# Editing a nanobody against 40S ribosomal protein S15a

The target is eukaryotic 40S ribosomal protein S15a: MVRMNVLADALKSINNAEKRGKRQVLIRPCSKVIVRFLTVMMKHGYIGEFEIIDDHRAGKIVVNLTGRLNKNRYIVLTTSAGIMDHEEARRKHTGGKILGFFF

The binder starts as this nanobody, numbered sequentially along its chain: QVQLVESGGGLVQAGGSLRLACIASGRISSDYFMAWFRQAPGKEREFVAAIRLRDGSTYYGESVKGRFTISRDNAKNTVYLQMNRLKPEDTAVYFCAALSARYAGFVFVDGFDFWGQGTQVTVSS

The predicted pose of the binder on its target:
Amino acid sequence: MVRMNVLADALKSINNAEKRGKRQVLIRPCSKVIVRFLTVMMKHGYIGEFEIIDDHRAGKIVVNLTGRLNKNRYIVLTTSAGIMDHEEARRKHTGGKILGFFF
Amino acid sequence: QVQLVESGGGLVQAGGSLRLACIASGRISSDYFMAWFRQAPGKEREFVAAIRLRDGSTYYGESVKGRFTISRDNAKNTVYLQMNRLKPEDTAVYFCAALSARYAGFVFVDGFDFWGQGTQVTVSS
Repeated sequence: MVRMNVLADALKSINNAEKRGKRQVLIRPCSKVIVRFLTVMMKHGYIGEFEIIDDHRAGKIVVNLTGRLNKNRYIVLTTSAGIMDHEEARRKHTGGKILGFFF
Repeated sequence: QVQLVESGGGLVQAGGSLRLACIASGRISSDYFMAWFRQAPGKEREFVAAIRLRDGSTYYGESVKGRFTISRDNAKNTVYLQMNRLKPEDTAVYFCAALSARYAGFVFVDGFDFWGQGTQVTVSS
């Protein structure tokens, strides 16, 4: 099971930064799960590009914000090959457990 | 704060249809998602379908897509699950759940806050 608290905290930080009109937000710690999830967000336009910074500790991520939520709706899965959206899972013929969905 | 009551479960033959209803009361708003989950004996609870009350957008688990339809009646604070072409593997207790959306356009399926008591659906062959 994906650790919900870490992802939930990262999403909360992004949401708060967007409400304040910030152009960037700092996410820590950097983890494989967060990076994969942010990659799905970037693919679908929920965020801009992000940069991983090695601070010789748990790492951190600088996320560029687009100031808008995408209206397209995507289901996100946890699979043996990692976090991916439903479209990618279908293309790779992989199954998984539903993590959640974008709205 | 939010109470959910399911109805409409029962025994049905394979290939048949059944319509579940979930009536919500309390402090519910258009920002809520309502969802159906199911749990068969000895298995983990499984996401079935969700609907956003504000705009009616819907989300389905792969095993039910094309067979089940989630819909809403906001005037009655009611959400429905129309289940068609039922199979024995659809046998489960079906739970209604609700969540106020609060994360950057994303809903976690294991983050639903409010739950009904469940209604049994049994599909016989």

All structures and binding outcomes here are computed predictions, and none has been measured.

## Step 1: F106H and F108W

Editing the binder's CDR3 with F106H and F108W gives a large predicted loss. In the parent, the best design so far, F106 packs against target L11, F37, V76 and L99 through F102, while F108 covers target M4, L7, A8, L11 and L99. The variant has no reliable pose. Histidine may be too polar for this greasy surface, or tryptophan too bulky, but the pair cannot tell us which.

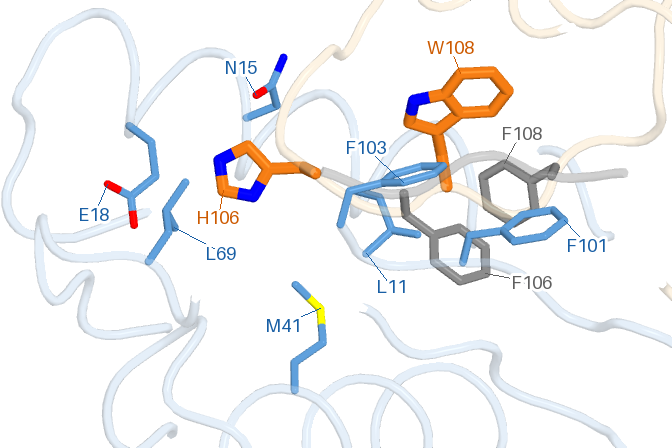
F106H and F108W near target L11, M41, F101 and F103, with old side chains gray, new ones orange and target residues blue. These views use one predicted model apiece and draw its polar contacts as dashes; the text counts only contacts that most of the models share.

## Step 2: R102G

R102G, also in CDR3, comes out ahead in the prediction. The arginine only grazes target N15, and the glycine only grazes target F103. The new contacts appear next door: binder Y103 packs against target K12, and binder A104 makes a backbone hydrogen bond to target N15. Removing a long side chain may let the loop settle against the target's helix. This design becomes the parent.

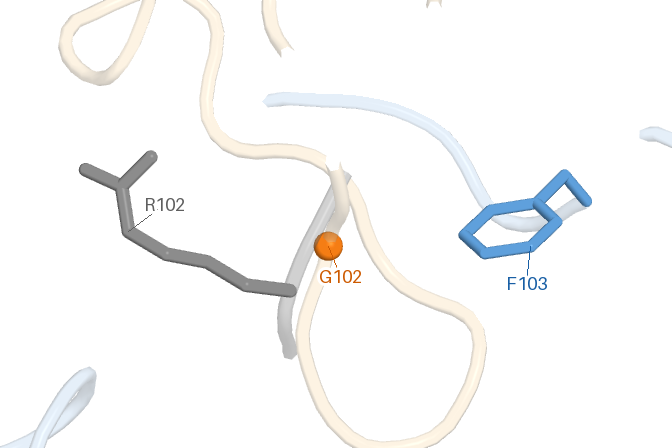
R102G beside target F103.

## Step 3: G102L

Putting leucine at the same position, G102L, is expected to hurt. It packs against target F103, and binder A104 picks up target L11, so added contact is no guarantee of improvement. With both arginine and leucine behind glycine, the loop probably benefits from flexibility or lack of bulk here. G102 stays.

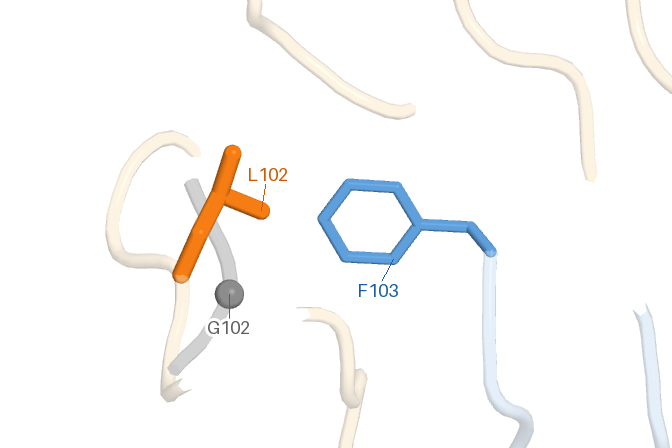
G102L next to target F103.

## Step 4: G105L

G105L, further along CDR3, makes a poorer predicted binder. The backbone hydrogen bond from this position to target F103 survives, but neighboring binder A104 loses both its packing on target I14 and its hydrogen bond to target N15. A side chain here seems to disturb the loop's seating on the helix, and the parent keeps its glycine.

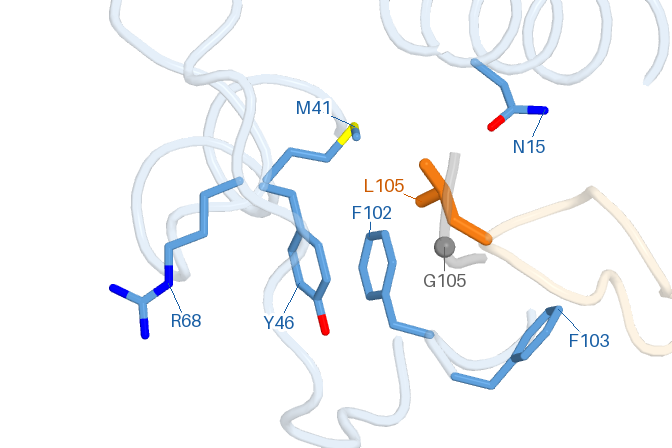
G105L among target N15, M41, Y46, R68, F102 and F103.

## Step 5: V107Y

With V107Y in CDR3, the design falls far behind in the prediction. Like valine, tyrosine makes a backbone hydrogen bond with target F101 and packs against target F101 and F103. Binder Y59 even gains target I75. These contacts do not explain the loss, though a large ring may fit poorly where a compact valine lies against two phenylalanines. The edit is dropped.

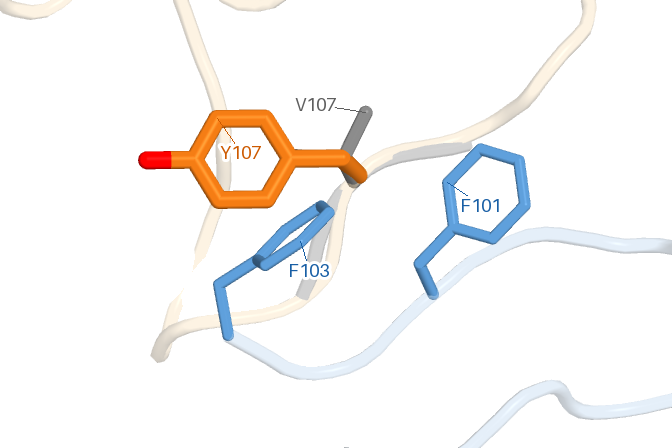
V107Y with target F101 and F103.

## Step 6: T58A

The CDR2 edit T58A leaves the score essentially unchanged. Threonine and alanine both just brush target R73, suggesting that the threonine side chain contributes little to the interface. The parent stays as it is.

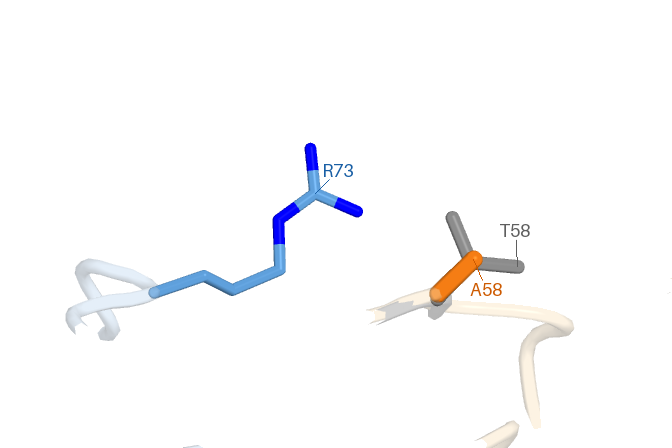
T58A near target R73.

## Step 7: F33I and T58L

Combining F33I in CDR1 with T58L in CDR2 is inferior by the score. Isoleucine still packs against target F101 and F103, as phenylalanine does. Binder L58 gains a backbone hydrogen bond to target R73, and binder Y59 gains one to the backbone of target F102. Losing an aromatic ring may outweigh these additions, but neither edit is tested alone. Both are discarded.

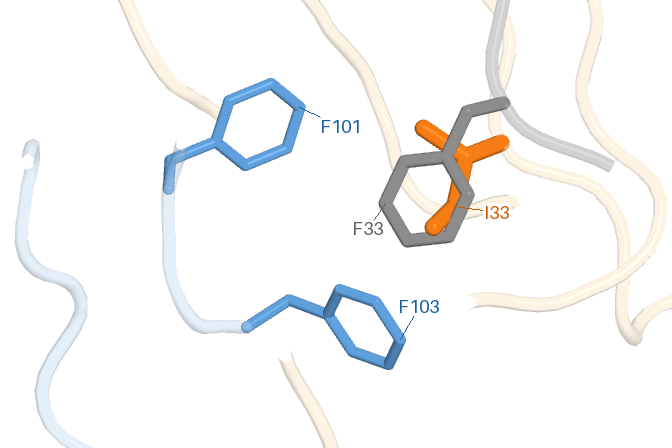
F33I beside target F101 and F103.

## Step 8: F33Y

F33Y adds just a hydroxyl, and the result is a predicted loss. The ring keeps target F103 but loses target F101, and binder A104 loses its hydrogen bond to target N15. Binder R52 also sits close to target K71, another positive charge. New packing by binder Y59 on target I75 and binder V109 on target F101 does not make up the difference. The plain phenyl ring seems a better fit for this nonpolar patch, and it stays.

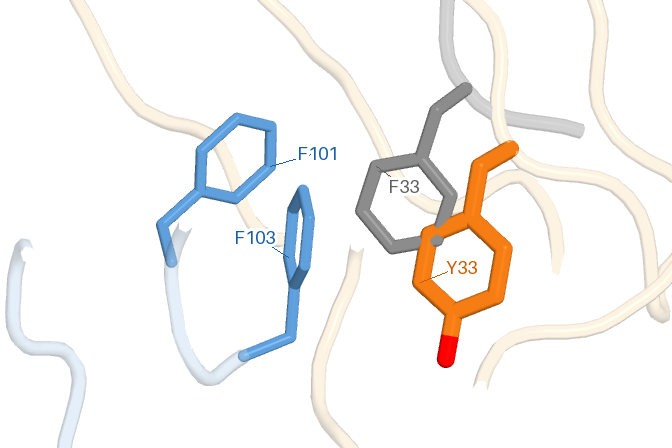
F33Y with target F101 and F103.

## Step 9: F33L and Y103W

The pair F33L and Y103W comes out behind in the prediction. Binder L33 reaches target F101 but no longer target F103. In CDR3, the parent's Y103 lies on target L11, K12 and N15, whereas tryptophan lies on target A8, L11 and K12. Binder A104 also stops packing against target N15. Either the reduced aromatic coverage or the shift along the helix could be responsible, and neither edit is kept.

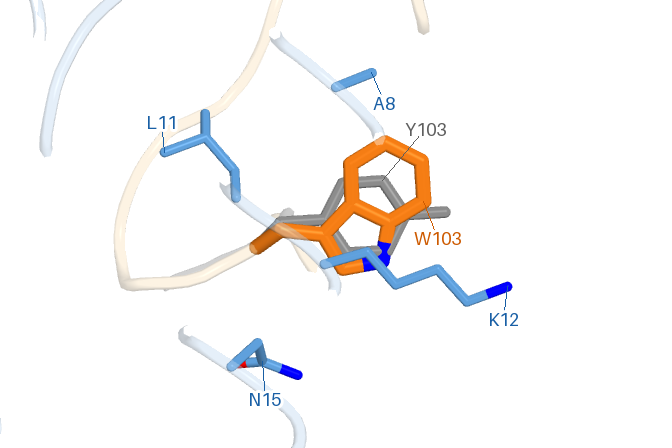
Y103W alongside target A8, L11, K12 and N15.

## Step 10: Y59W and D110S

Y59W in CDR2, together with D110S in CDR3, yields a better predicted binder. Tyrosine packs against target R73 and F101. Tryptophan keeps both, adds target I75 and F103, and hydrogen bonds to the backbone of target R73 and F102. An indole suits such a site because it offers a broad nonpolar face along with a hydrogen-bond donor.

At binder position 110, aspartate has no stable contact and serine only skims target M4. The contacts point to tryptophan as the likelier contributor, but removing a charge could also matter. Both edits enter the parent.

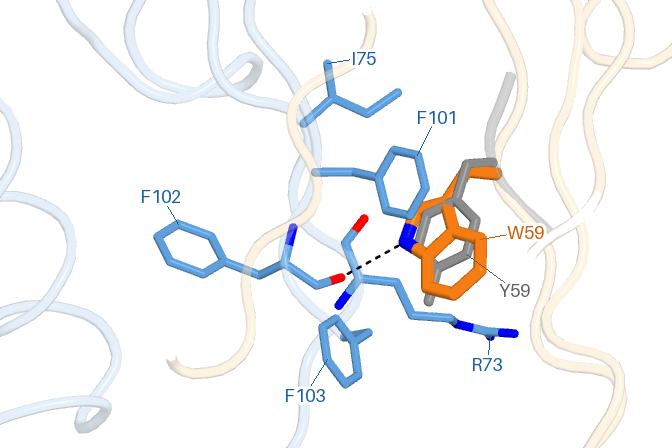
Y59W among target R73, I75, F101, F102 and F103.

## Step 11: W59F and V107L

A large predicted loss follows from W59F with V107L. Phenylalanine has no side-chain donor, and binder position 59 loses its hydrogen bonds along with its packing on target I75 and F103. Leucine preserves the contacts of V107. Elsewhere, binder V109 gains target F101 and binder Y103 loses target N15. The missing indole is the visible change, but step 5 shows that position 107 can be costly even with its contacts intact. The parent is retained.

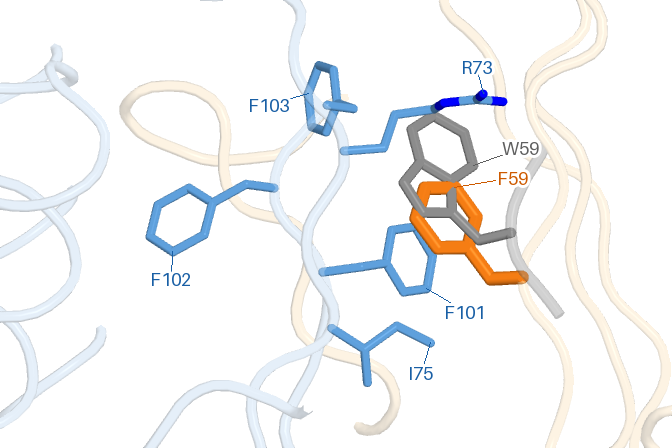
W59F with target R73, I75, F101, F102 and F103.

## Step 12: F108M

F108M, in CDR3, scores about level with the parent. Methionine keeps the packing on target M4, L7, A8 and L11, giving up only target L99. This helical patch appears to accept a flexible hydrophobic chain in place of a ring. With no gain, F108 remains.

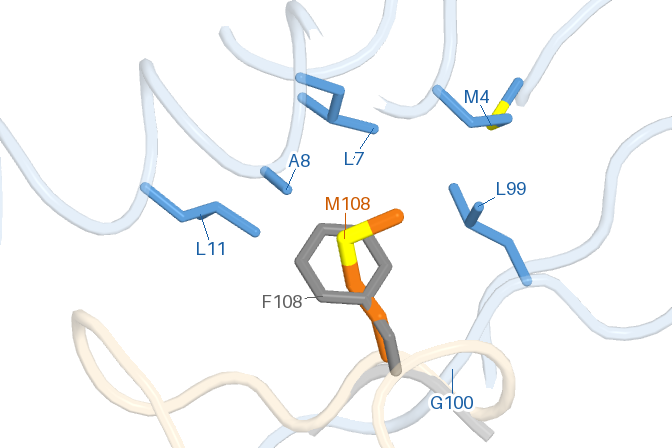
F108M among target M4, L7, A8, L11, L99 and G100.

## Step 13: V107I and F108K

V107I with F108K is far inferior by the score. No dependable pose emerges, so the new contacts cannot be read. Lysine would bring a charge onto the hydrophobic patch that phenylalanine and methionine both cover, a plausible cause. Isoleucine also adds bulk at the sensitive binder position 107, so the blame cannot be assigned. Neither edit is carried forward.

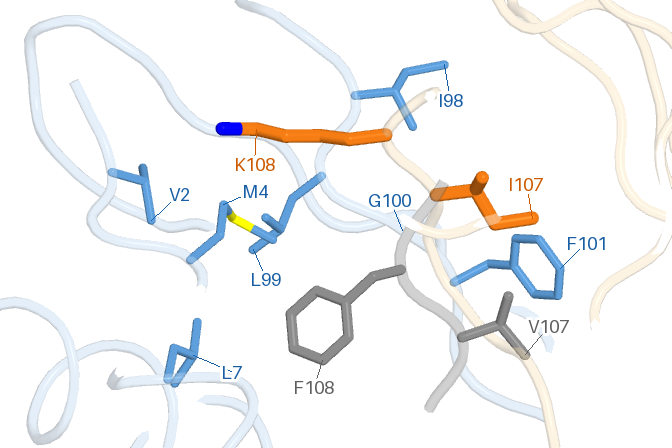
V107I and F108K, overlaid on the parent's pose, near target M4, L7, I98, L99 and F101.

## Step 14: F106L

On its own, F106L is expected to hurt severely, and the model no longer places the binder with confidence. The parent's F106 reaches from the target's helical L11 and F37 to its strand residues V76 and L99 through F102. Leucine is hydrophobic too, so hydrophobicity alone appears insufficient. The site probably needs the size and flat shape of a phenyl ring, which would also fit step 1. F106 stays.

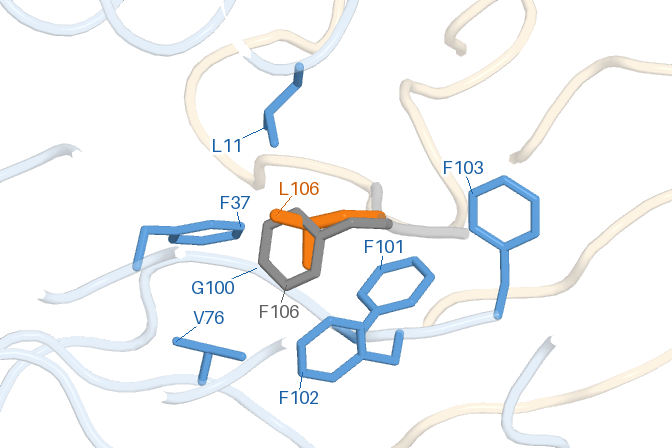
F106L among target L11, F37, V76 and G100 through F103.

## Step 15: A50F and G105Y

A50F in CDR2 and G105Y in CDR3 together make a much poorer predicted binder. Phenylalanine packs against target F101, as alanine does. Tyrosine keeps the backbone bond with target F103, adds a hydrogen bond to target E18, and packs against target E18 and R68. Binder A104 gains target L11, while binder Y103 loses target N15.

The mostly added contacts do not account for so large a drop. Two rings replacing two tiny residues may crowd the interface, and both edits are set aside.

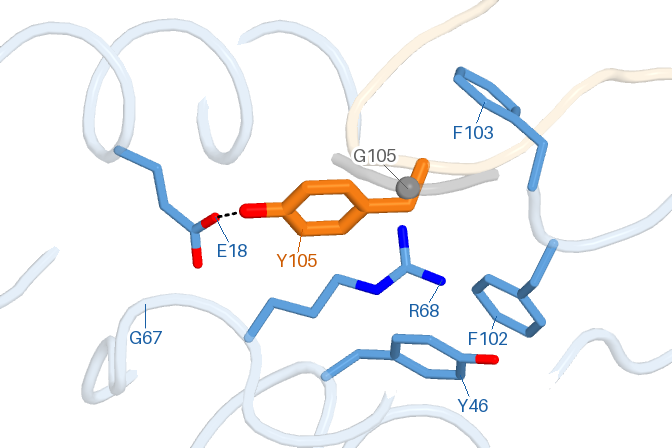
G105Y near target E18, Y46, R68, F102 and F103.

## Step 16: Y103L

The CDR3 edit Y103L is a predicted gain. Leucine packs against the same target residues as tyrosine, L11, K12 and N15, so the contacts alone do not show why. It may fit more snugly against the target's leucine and the carbon portion of its lysine. This variant takes over as the parent.

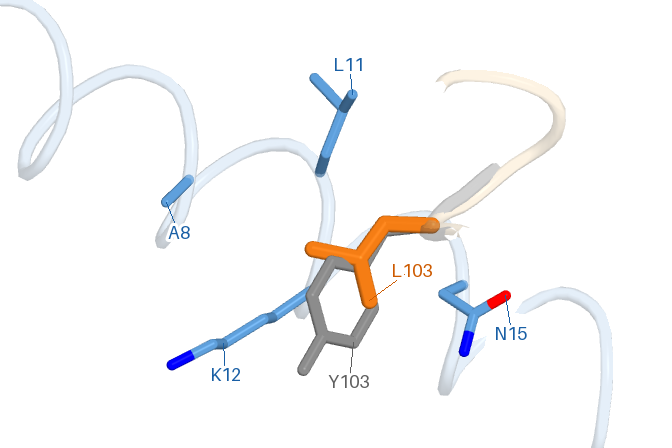
Y103L beside target A8, L11, K12 and N15.

## Step 17: G105L and V107L

Introducing G105L and V107L together puts the design far behind in the prediction, without a trustworthy pose. In the parent, these positions pair backbone to backbone with target F103 and F101, on either side of binder F106. G105L is already unfavorable alone in step 4, and enlarging both flanking residues may keep this stretch from lying along the target's strand. The parent is unchanged.

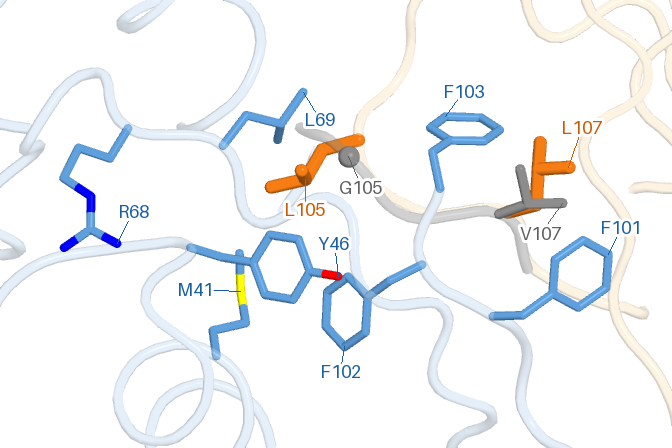
G105L and V107L near target M41, Y46, R68 and F101 through F103.

## Step 18: L103V

Shortening the side chain with L103V brings a large predicted loss. Valine keeps target L11 and K12 but trades target N15 for A8. Binder A104 gains target L11 while losing its packing on target I14 and its hydrogen bond to target N15, and binder W59 picks up target I75. Valine's shorter reach and branching near the backbone may shift the loop along the helix. L103 is kept.

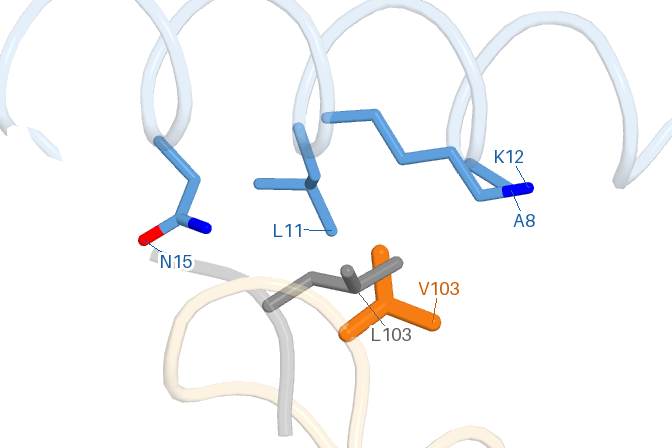
L103V with target A8, L11, K12 and N15.

## Step 19: W59D

W59D is expected to hurt badly, and it leaves no convincing pose. The parent's tryptophan packs against target R73, F101 and F103 and hydrogen bonds to the target's backbone. Aspartate might seem a good partner for that arginine, but it offers neither a broad nonpolar face nor a side-chain donor, which are probably what matter here. W59 stays.

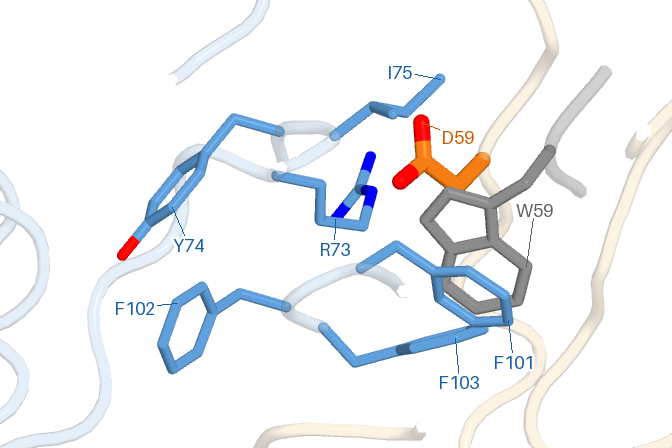
W59D among target R73, Y74, I75 and F101 through F103.

## What the predictions favor

The best design is the one from step 16. It carries Y59W, R102G, Y103L and D110S, has a confidently modelled interface, and is a far better predicted binder than the start.

Its sequence is: QVQLVESGGGLVQAGGSLRLACIASGRISSDYFMAWFRQAPGKEREFVAAIRLRDGSTWYGESVKGRFTISRDNAKNTVYLQMNRLKPEDTAVYFCAALSAGLAGFVFVSGFDFWGQGTQVTVSS

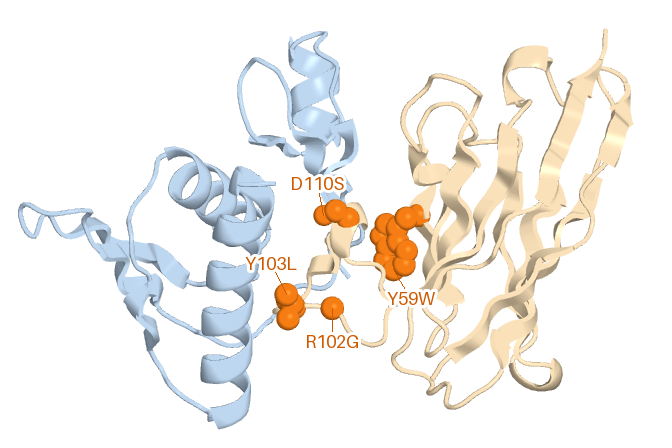
The whole final complex, with the target pale blue, the binder pale orange and side chains that differ from the start as orange spheres.

In the predictions, this target favors a CDR3 that pairs with its C-terminal stretch, through backbone hydrogen bonds from binder G105, V107 and V109 to target F103, F101 and L99. Between them, binder position 106 favors phenylalanine, and position 108 takes phenylalanine or methionine. Positions 105 and 107 do best with glycine and valine, and every variant that enlarges either falls behind.

Against the target's helix, leucine is preferred at binder position 103 over tyrosine or valine, and glycine at 102 over arginine or leucine. Both choices leave binder A104 hydrogen bonded to target N15.

Around target F101 and F103, the predictions favor phenylalanine at binder position 33 and tryptophan at 59, whose indole combines packing with hydrogen bonding. Binder F47, A50 and R52 add packing, and binder E44 forms a salt bridge with target K97, though none of these four is tested alone.

The predictions argue against putting charge on the hydrophobic patches, shrinking the rings at binder positions 59 and 106, and adding bulk to small residues merely to gain contacts.